The target is an anaerobic benzoate catabolism transcriptional regulator from Planctomycetia, or possibly one domain of it.

Target sequence: MLSKDCKHPTILGGKQQPAATTESEAEMTFGERVRELRHAKGWSLRVLAEKVDVGFTYLSRVENGRLNFGDYPSDALIHRLADALEADEEELTVLAERVPERIRRRVLQRPDVFGALANCDDKTLDKLMTEIGKKRRNR

Starting nanobody, numbered sequentially along the chain: QVQLQESGGGLVEAGGSLRLSCLGSGLVSSLIAMGWFRQAPGKEREFVASIRLRSGQTNYADSVKGRFTISRDNAKNTVYLQMSSLKPEDTAVYYCAGADRNGKKVWGQGTQVTVSS

Co-folded model of the target and the binder:
């Protein structure tokens, strides 16, 4: 049950992105989230670096957002970080600006659904999230 | 396949300002960051500035901090480099770069910036 805003293809093509800089200051960067999780474990950078098999200097650059262009964490490193930190791997994946594999598979299974969703505005997507929450509670 | 097209280069007097633009086209959704590099004659290409496309997080070379600002236009797949307080040593060909999730880079053809004294 999608609103007419979702079924009407909008002029909002794939070139438009929501302004992540407006009020998303509560959104952490990947590095800030990794640092937060590491601190929750009480670990030094060296301890985490050993656990995930990278140099501590590289991990420091990851946490502080000072990576050289193109030296961004691999999927394998994101997995090892999530495992070591006992953290939500999909959250870390999205913060690293990647699509989790579970979601990618669903897109391929239901391209009709995700095609329609890609044209929805944020208000419609918020309404859909509320509706999904109702169905999960009513089970 | 991603194509990057720079514009905005030219001749400018020392102390002046210039804004470079980099338009991405094609499979731009594959990129996680865009940035600028520069290459002066006889020198290696060096990093200038970058921006993470989702978060907006920026990074700058020490030589340009406080003088250059990288930004993006969310609607246009365009990244800008606002250059202020230009010095002759900023003279170079400026290249736009994109990076994907695997660290592979794509490059534009470059735009000449010449700062005269």
């Amino acid at each position: 049950m999608l609103s007419k805003d979702c079924k009407h293809p909008t002029i909002l093509g794939g070139k438009q992105q929501p302004a992540a800089t407006t009020e998303s200051e509560a959104e952490m960067t990947f590095g800030e989230r990794v640092r937060e999780l590491r601190h929750a474990k009480g670990w030094s950078l060296r301890v985490l670096a050993e656990k995930v098999d990278v140099g501590f200097t590289y991990l420091s650059r990851v946490e502080n957002g000072r990576l050289n262009f193109g030296d961004y964490p691999s999927d394998a490193l994101i997995h090892r970080l999530a495992d070591a930190l006992e953290a939500d791997e999909e959250e870390l994946t999205v913060l690293a600006e990647r699509v989790p594999e579970r979601i990618r598979r669903r897109v391929l299974q239901r391209p009709d659904v995700f095609g329609a969703l890609a044209n929805c505005d944020d208000k419609t997507l918020d309404k859909l999230m509320t509706e999904i929450g109702k169905k999960r509670r009513n089970r | 396949q991603v194509q990057l097209q720079e514009s905005g280069g030219g001749l400018v007097e020392a102390g002046g300002s210039l804004r470079l633009s980099c338009l991405g086209s094609g499979l731009v959704s594959s990129l996680i960051a865009m940035g600028w590099f520069r290459q002066a004659p006889g020198k290696e290409r060096e990093f200038v500035a970058s921006i993470r496309l989702r978060s907006g997080q920026t990074n700058y070379a020490d030589s340009v901090k406080g003088r250059f600002t990288i930004s993006r236009d969310n609607a246009k797949n365009t990244v800008y480099l606002q250059m202020s307080s230009l010095k002759p040593e900023d003279t170079a060909v400026y290249y736009c770069a994109g990076a994907d999730r695997n660290g592979k880079k794509v490059w534009g053809q470059g735009t000449q910036v010449t700062v005269s004294s």

All the structures and binding effects that follow come from computation, and none from measurement.

Does the pair of binder replacements N59Y and G103T improve complementarity at the interface with the target?

Result: No, predicted binding worsens. These replacements put an aromatic ring in CDR2 and a branched side chain on a CDR3 glycine. Neither this candidate nor the starting design docks convincingly, so the comparison is uncertain and no contact explains it. The starting design remains the template, the best so far and the one that receives the next replacements.

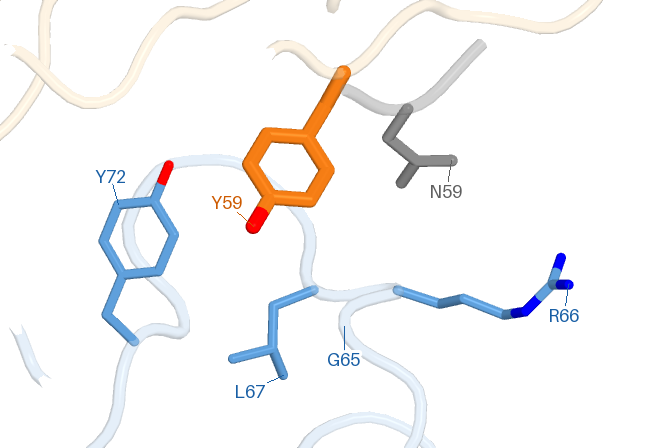
N59Y near target Gly65, Arg66, Leu67 and Tyr72, with the old side chain gray, the new one orange and the target's residues blue. In every panel, a dashed line is a polar contact in that particular model; the text goes by what most predictions agree on, which may be fewer bonds.

What do you predict for complex formation when the binder carries G103F?

Result: Complex formation is predicted to be disfavoured. Phenylalanine adds bulk and removes glycine's freedom to bend, which could trouble CDR3, but there is still no reliable pose to test that idea against. The template stays.

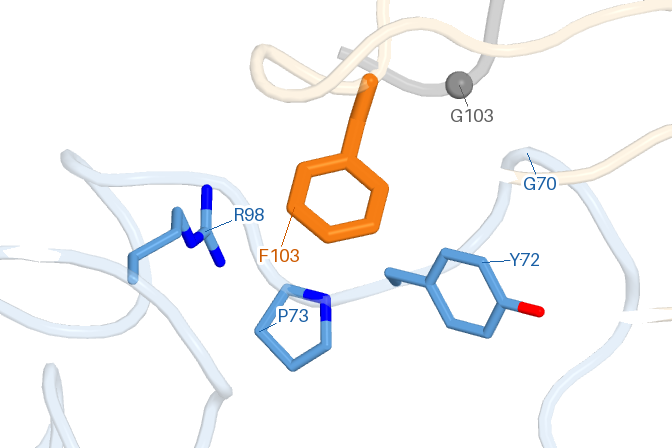
G103F with target Gly70, Tyr72, Pro73 and Arg98.

Might you tell me whether I32R makes this nanobody a weaker binder?

Result: Yes, it is predicted to be weaker. A hydrophobic CDR1 side chain becomes long and positively charged. With both placements uncertain, the cause is open, and we keep Ile32.

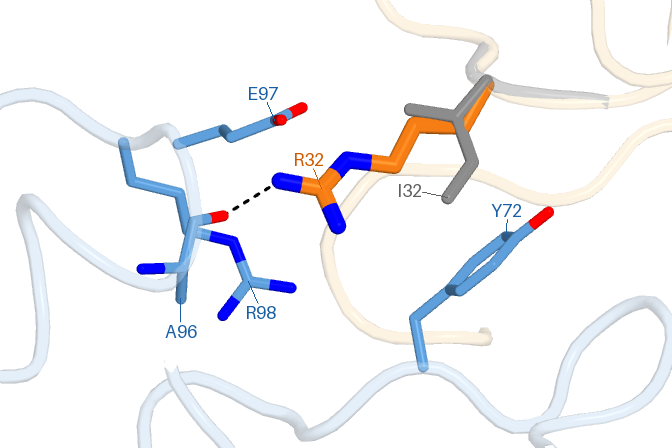
I32R, with the old binder laid onto the new pose, near target Tyr72, Ala96, Glu97 and Arg98.

Does K105I, in CDR3, give a better fit to the target?

Result: Yes, predicted binding improves. A credible pose now appears, with binder Ile105 resting against target Phe69 and Gly70. An exposed aromatic ring plausibly prefers a compact hydrocarbon neighbour to a charged lysine. This candidate becomes the template.

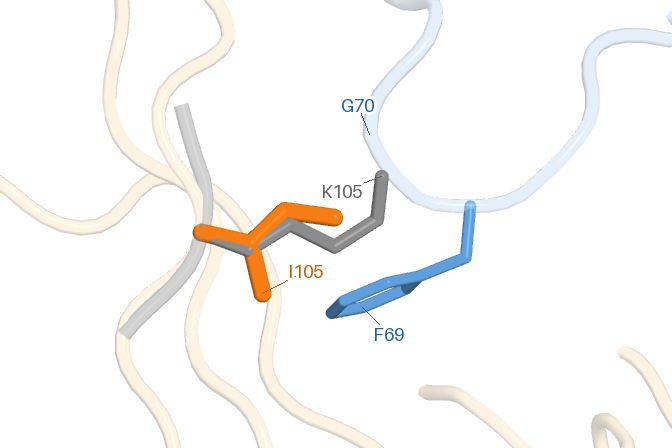
K105I, with the old binder laid onto the new pose, beside target Phe69 and Gly70.

Predict the effect of R54I together with R101Q on complex formation.

Result: Complex formation is predicted to be favoured. In CDR2, binder Arg54 lay against target Glu97, which Ile54 only grazes. In CDR3, Gln101 keeps the backbone hydrogen bond and packing that Arg101 had with target Arg98, but gives up a salt bridge to target Asp75. Binder Ile105 also loses its contact with target Gly70.

These losses do not explain the gain. Removing a positive charge beside target Arg98 may help, but we cannot credit either replacement separately. Both enter the template.

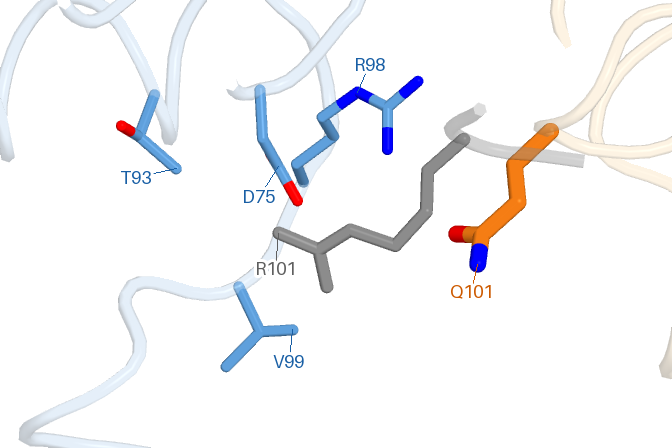
R101Q with target Asp75, Thr93, Arg98 and Val99.

I wonder whether R52H with I105E makes the binder weaker.

Result: Yes, much weaker in the prediction, and the docking becomes unreliable. In the template, Arg52 of CDR2 lies against target Tyr72 and Glu97, forms a salt bridge with that glutamate and hydrogen-bonds to the backbone of target Ala96. Histidine is shorter and mostly neutral. Meanwhile, Glu105 brings a charge to where isoleucine met target Phe69. Either could be responsible, and neither is kept.

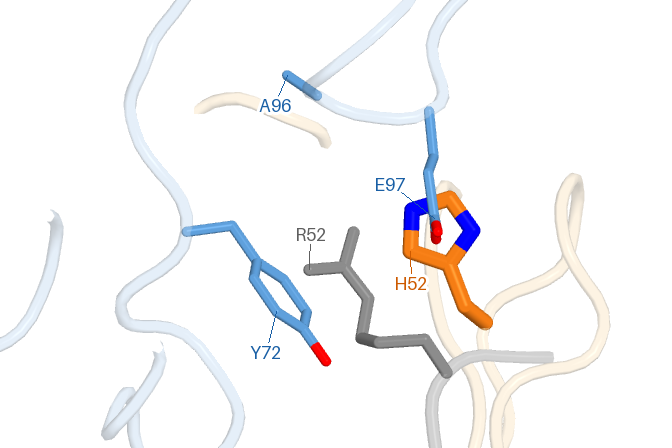
R52H with target Tyr72, Ala96 and Glu97.

Does A97I improve complementarity with the target?

Result: No, predicted binding worsens sharply, and no dependable pose remains. Binder Ala97, at the base of CDR3, already touches target Phe69. Isoleucine is hydrophobic too, so the likely problem is size: there may be room for little more than a methyl group. Ala97 stays.

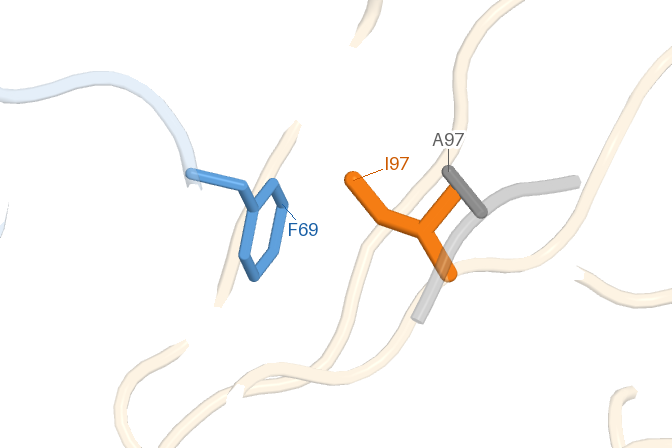
A97I beside target Phe69.

How do you expect R52K and G103Y together to affect complex formation?

Result: Complex formation is predicted to be strongly disfavoured, with no trustworthy placement. Lysine preserves the charge of binder Arg52, but lacks the flat guanidinium group suited to lying on target Tyr72 while offering several hydrogen bonds. Tyr103 puts a large ring where glycine just brushed target Gly70. Since G103F also fared poorly, we cannot assign this loss to the lysine. The template is unchanged.

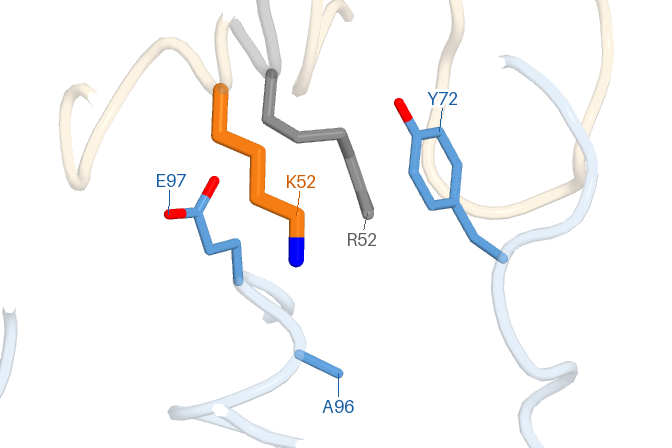
R52K with target Tyr72, Ala96 and Glu97.

Could you tell me whether Q57R makes this a weaker binder?

Result: Not weaker; it is predicted to be stronger, in fact. In CDR2, binder Gln57 hardly reaches target Thr29, whereas the longer Arg57 packs against it. That fuller contact is a plausible source of the gain, and no new salt bridge is seen. Arg57 joins the template.

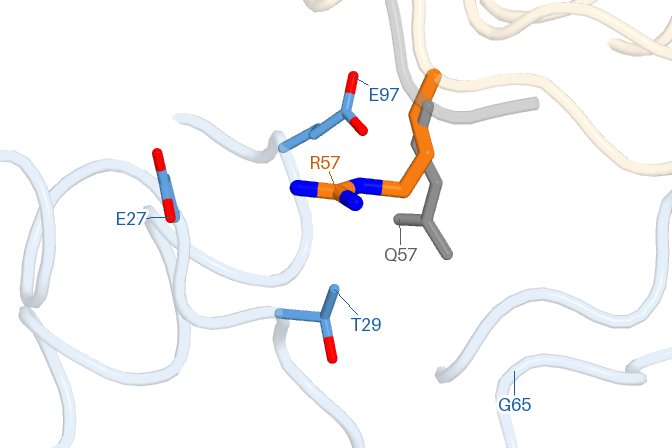
Q57R with target Glu27, Thr29, Gly65 and Glu97.

Does N102D improve the match between the two surfaces?

Result: No, predicted binding is essentially unchanged. Neither asparagine nor aspartate at this CDR3 position makes a lasting contact with the target, so the new charge apparently has little to act on. The template keeps Asn102.

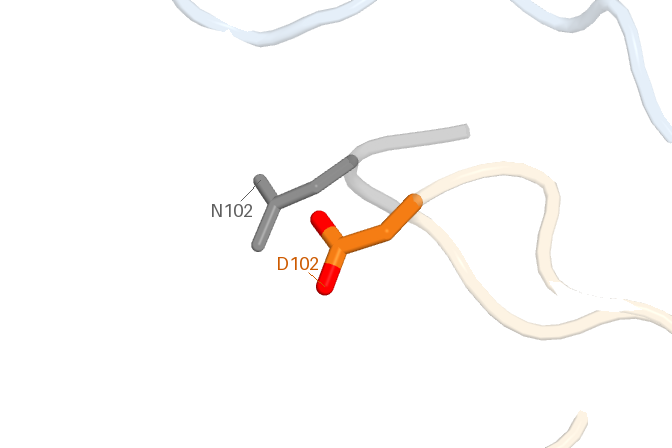
N102D, with no target residue close enough to be drawn.

Predict what G35R combined with G98V does to complex formation.

Result: Complex formation is predicted to be heavily disfavoured, and the pose is no longer credible. Binder Gly35 in CDR1 and Gly98 in CDR3 each lightly touch target Phe69. Their lack of side chains may be what leaves space for its ring, although the pair cannot tell us which matters more. Both glycines stay.

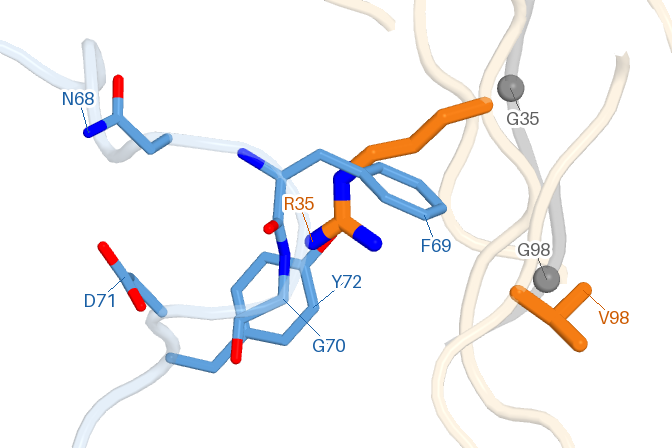
G35R and G98V, with the candidate laid onto the earlier design's pose, near target Asn68, Phe69, Gly70 and Tyr72.

Would you say that R52S with R57G weakens the binder?

Result: Yes, greatly, according to the prediction, which no longer settles on a pose. Serine is probably too short to reproduce the contacts of binder Arg52 with target Tyr72, Ala96 and Glu97, and glycine has no side chain to lay against target Thr29. Two CDR2 anchors are removed at once, so their shares are unknown. We keep both arginines.

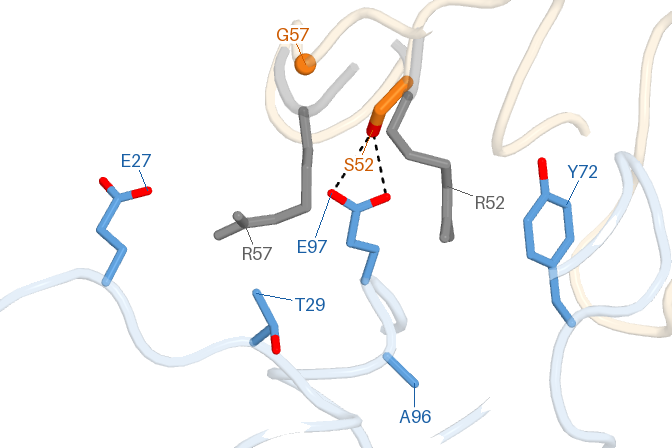
R52S and R57G with target Glu27, Thr29, Tyr72, Ala96 and Glu97.

Does I105D make the interface more complementary?

Result: No, predicted binding falls steeply, and the binder has no convincing placement. Aspartate puts a carboxylate, which is costly to strip of water, where isoleucine covered target Phe69. Lysine, glutamate and aspartate at position 105 have all gone with uncertain docking, which suggests that this spot wants a nonpolar side chain. Ile105 stays.

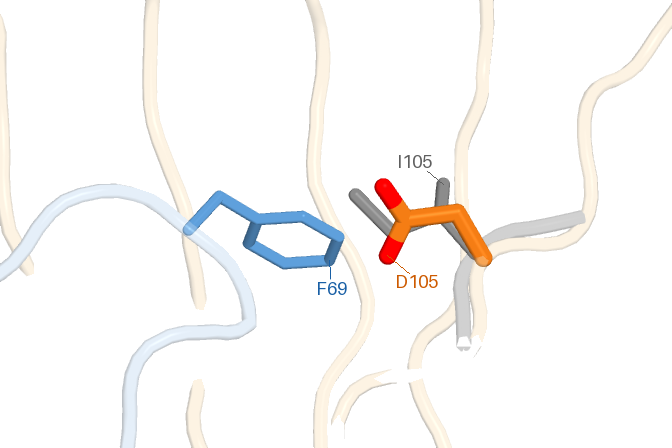
I105D, with the candidate laid onto the earlier design's pose, beside target Phe69.

What is your forecast for complex formation with S50Y?

Result: Complex formation is predicted to be strongly disfavoured. Like the serine it replaces in CDR2, binder Tyr50 contacts target Phe69, and it adds a hydrogen bond to the backbone of target Leu67. But the pose shifts. Binder Phe47 leaves target Phe69, Arg52 loses its bond to the backbone of target Ala96, and Ser55 loses its backbone hydrogen bond to target Glu97. The large ring seems to push the partners out of register, so Ser50 is retained.

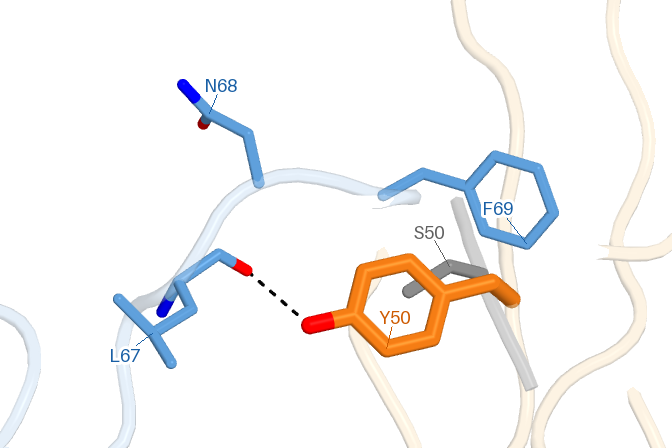
S50Y with target Leu67, Asn68 and Phe69.

I wonder if you can tell whether G35F gives a weaker binder.

Result: Yes, a far weaker one is predicted, without a reliable pose. Pairing an aromatic ring with target Phe69 sounds attractive, but binder Gly35 already skims that residue. The added ring probably competes for the space Phe69 occupies. The template stands.

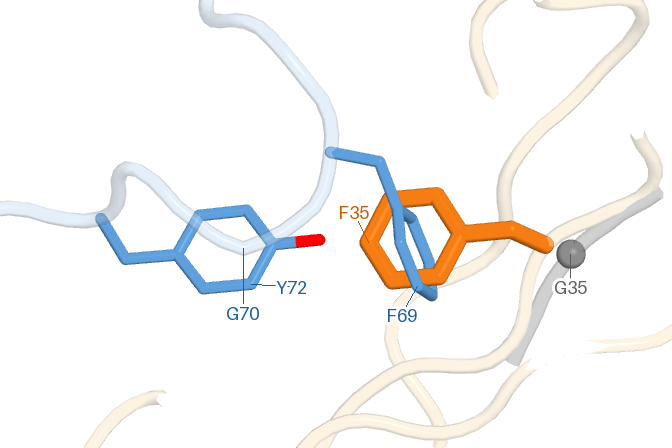
G35F, with the candidate laid onto the earlier design's pose, near target Phe69, Gly70 and Tyr72.

Do S50I and G103K together improve complementarity?

Result: No, predicted binding worsens greatly. Binder Ile50 still contacts target Phe69. Lys103, replacing the glycine that brushed target Gly70, reaches target Tyr72 but brings its positive charge close to target Arg98. The binder moves: its Phe47 picks up target Asn68, its Ala33 leaves target Phe69, and the hydrogen bonds from its Arg52 and Ser55 to target Ala96 and Glu97 disappear. Crowding at position 50 and repulsion at 103 are both plausible causes. Neither replacement is kept.

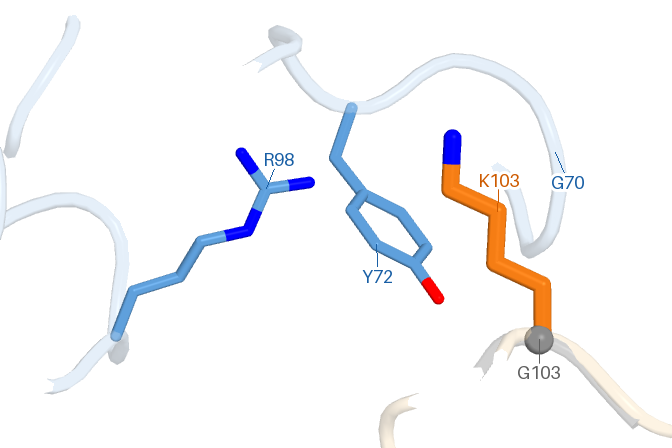
G103K, with the old binder laid onto the new pose, near target Gly70, Tyr72 and Arg98.

Predict the outcome of A33E for complex formation with the target.

Result: Complex formation is predicted to be favoured. In CDR1, binder Ala33 touched target Phe69 and Tyr72. Glu33 keeps the contact with Phe69 and hydrogen-bonds to Tyr72, whose hydroxyl is a good partner for a carboxylate. The pose shifts, bringing binder Ala99 against that tyrosine too.

The three contacts lost with S50Y, those of binder Phe47, Arg52 and Ser55, are lost here as well. Their loss alone therefore does not decide an outcome, and the firmer hold on target Tyr72 seems to outweigh it. This candidate becomes the template.

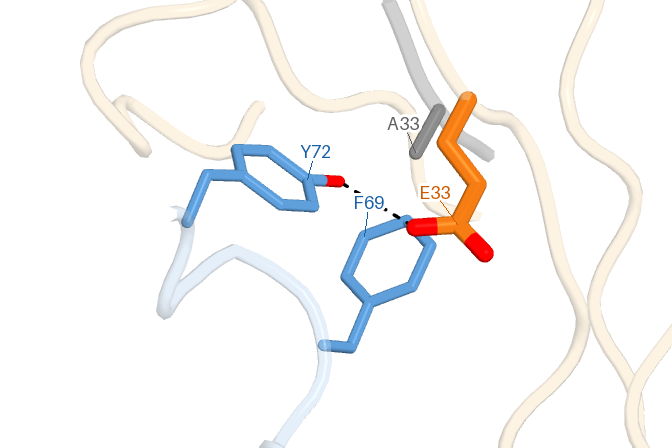
A33E with target Phe69 and Tyr72.

With Glu33 in place, might you tell me whether G35R alone makes the binder weaker?

Result: Yes, it is predicted to be much weaker. Binder Arg35 packs against target Phe69, which glycine only skimmed, and hydrogen-bonds to the backbone of target Leu67. Yet the pose shifts and binder Ser50 loses Phe69. As with phenylalanine at position 35, the likely trouble is bulk where the target's ring needs room. Gly35 stays.

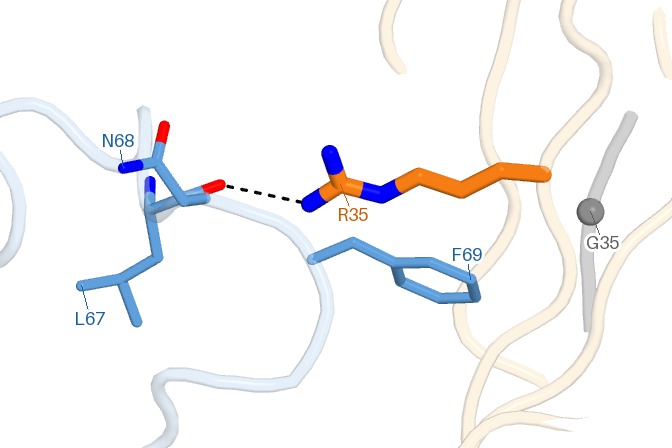
G35R with target Leu67, Asn68 and Phe69.

The best design overall carries A33E, R54I, Q57R, R101Q and K105I. It is predicted to bind far better than the starting nanobody, though its modelled interface is only moderately certain.

Final sequence: QVQLQESGGGLVEAGGSLRLSCLGSGLVSSLIEMGWFRQAPGKEREFVASIRLISGRTNYADSVKGRFTISRDNAKNTVYLQMSSLKPEDTAVYYCAGADQNGKIVWGQGTQVTVSS

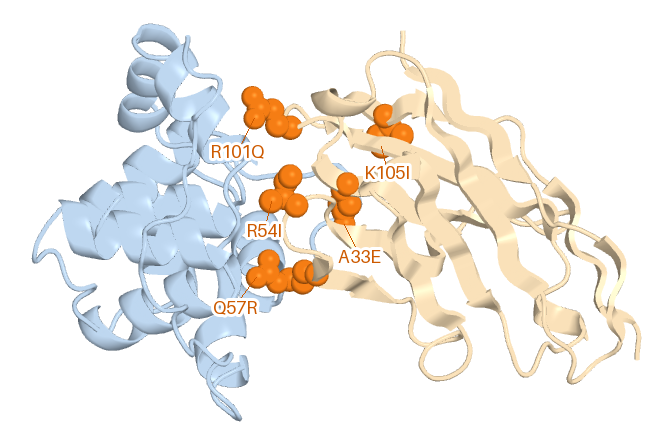
The whole final complex, with the target pale blue, the binder pale orange and the side chains that differ from the start as orange spheres.

So what does this target want from a binder? Above all, the predictions favour a roomy, largely nonpolar cradle for target Phe69. Binder Glu33, framework Phe37, Ser50, Ala97, Ala99 and Ile105 line it, with position 105 best hydrophobic and positions 35, 50 and 97 best small. Target Tyr72 is held by packing from binder Ile32, Arg52 and Ala99, and by a hydrogen bond from Glu33.

Around this core, the predictions favour polar partners for target Glu97: a salt bridge from binder Arg52 and a hydrogen bond from Ser55. Every candidate lacking Arg52 does much worse, though each carries a second replacement. A long arginine at binder position 57 reaches target Thr29, and neutral Gln101 suffices for the backbone hydrogen bond with target Arg98.

The predictions argue against charge at binder position 105, against bulk at 35, 50 and 97, and, less firmly, against replacing Gly103. They also warn against valuing a new hydrogen bond for its own sake when the side chain that makes it crowds target Phe69.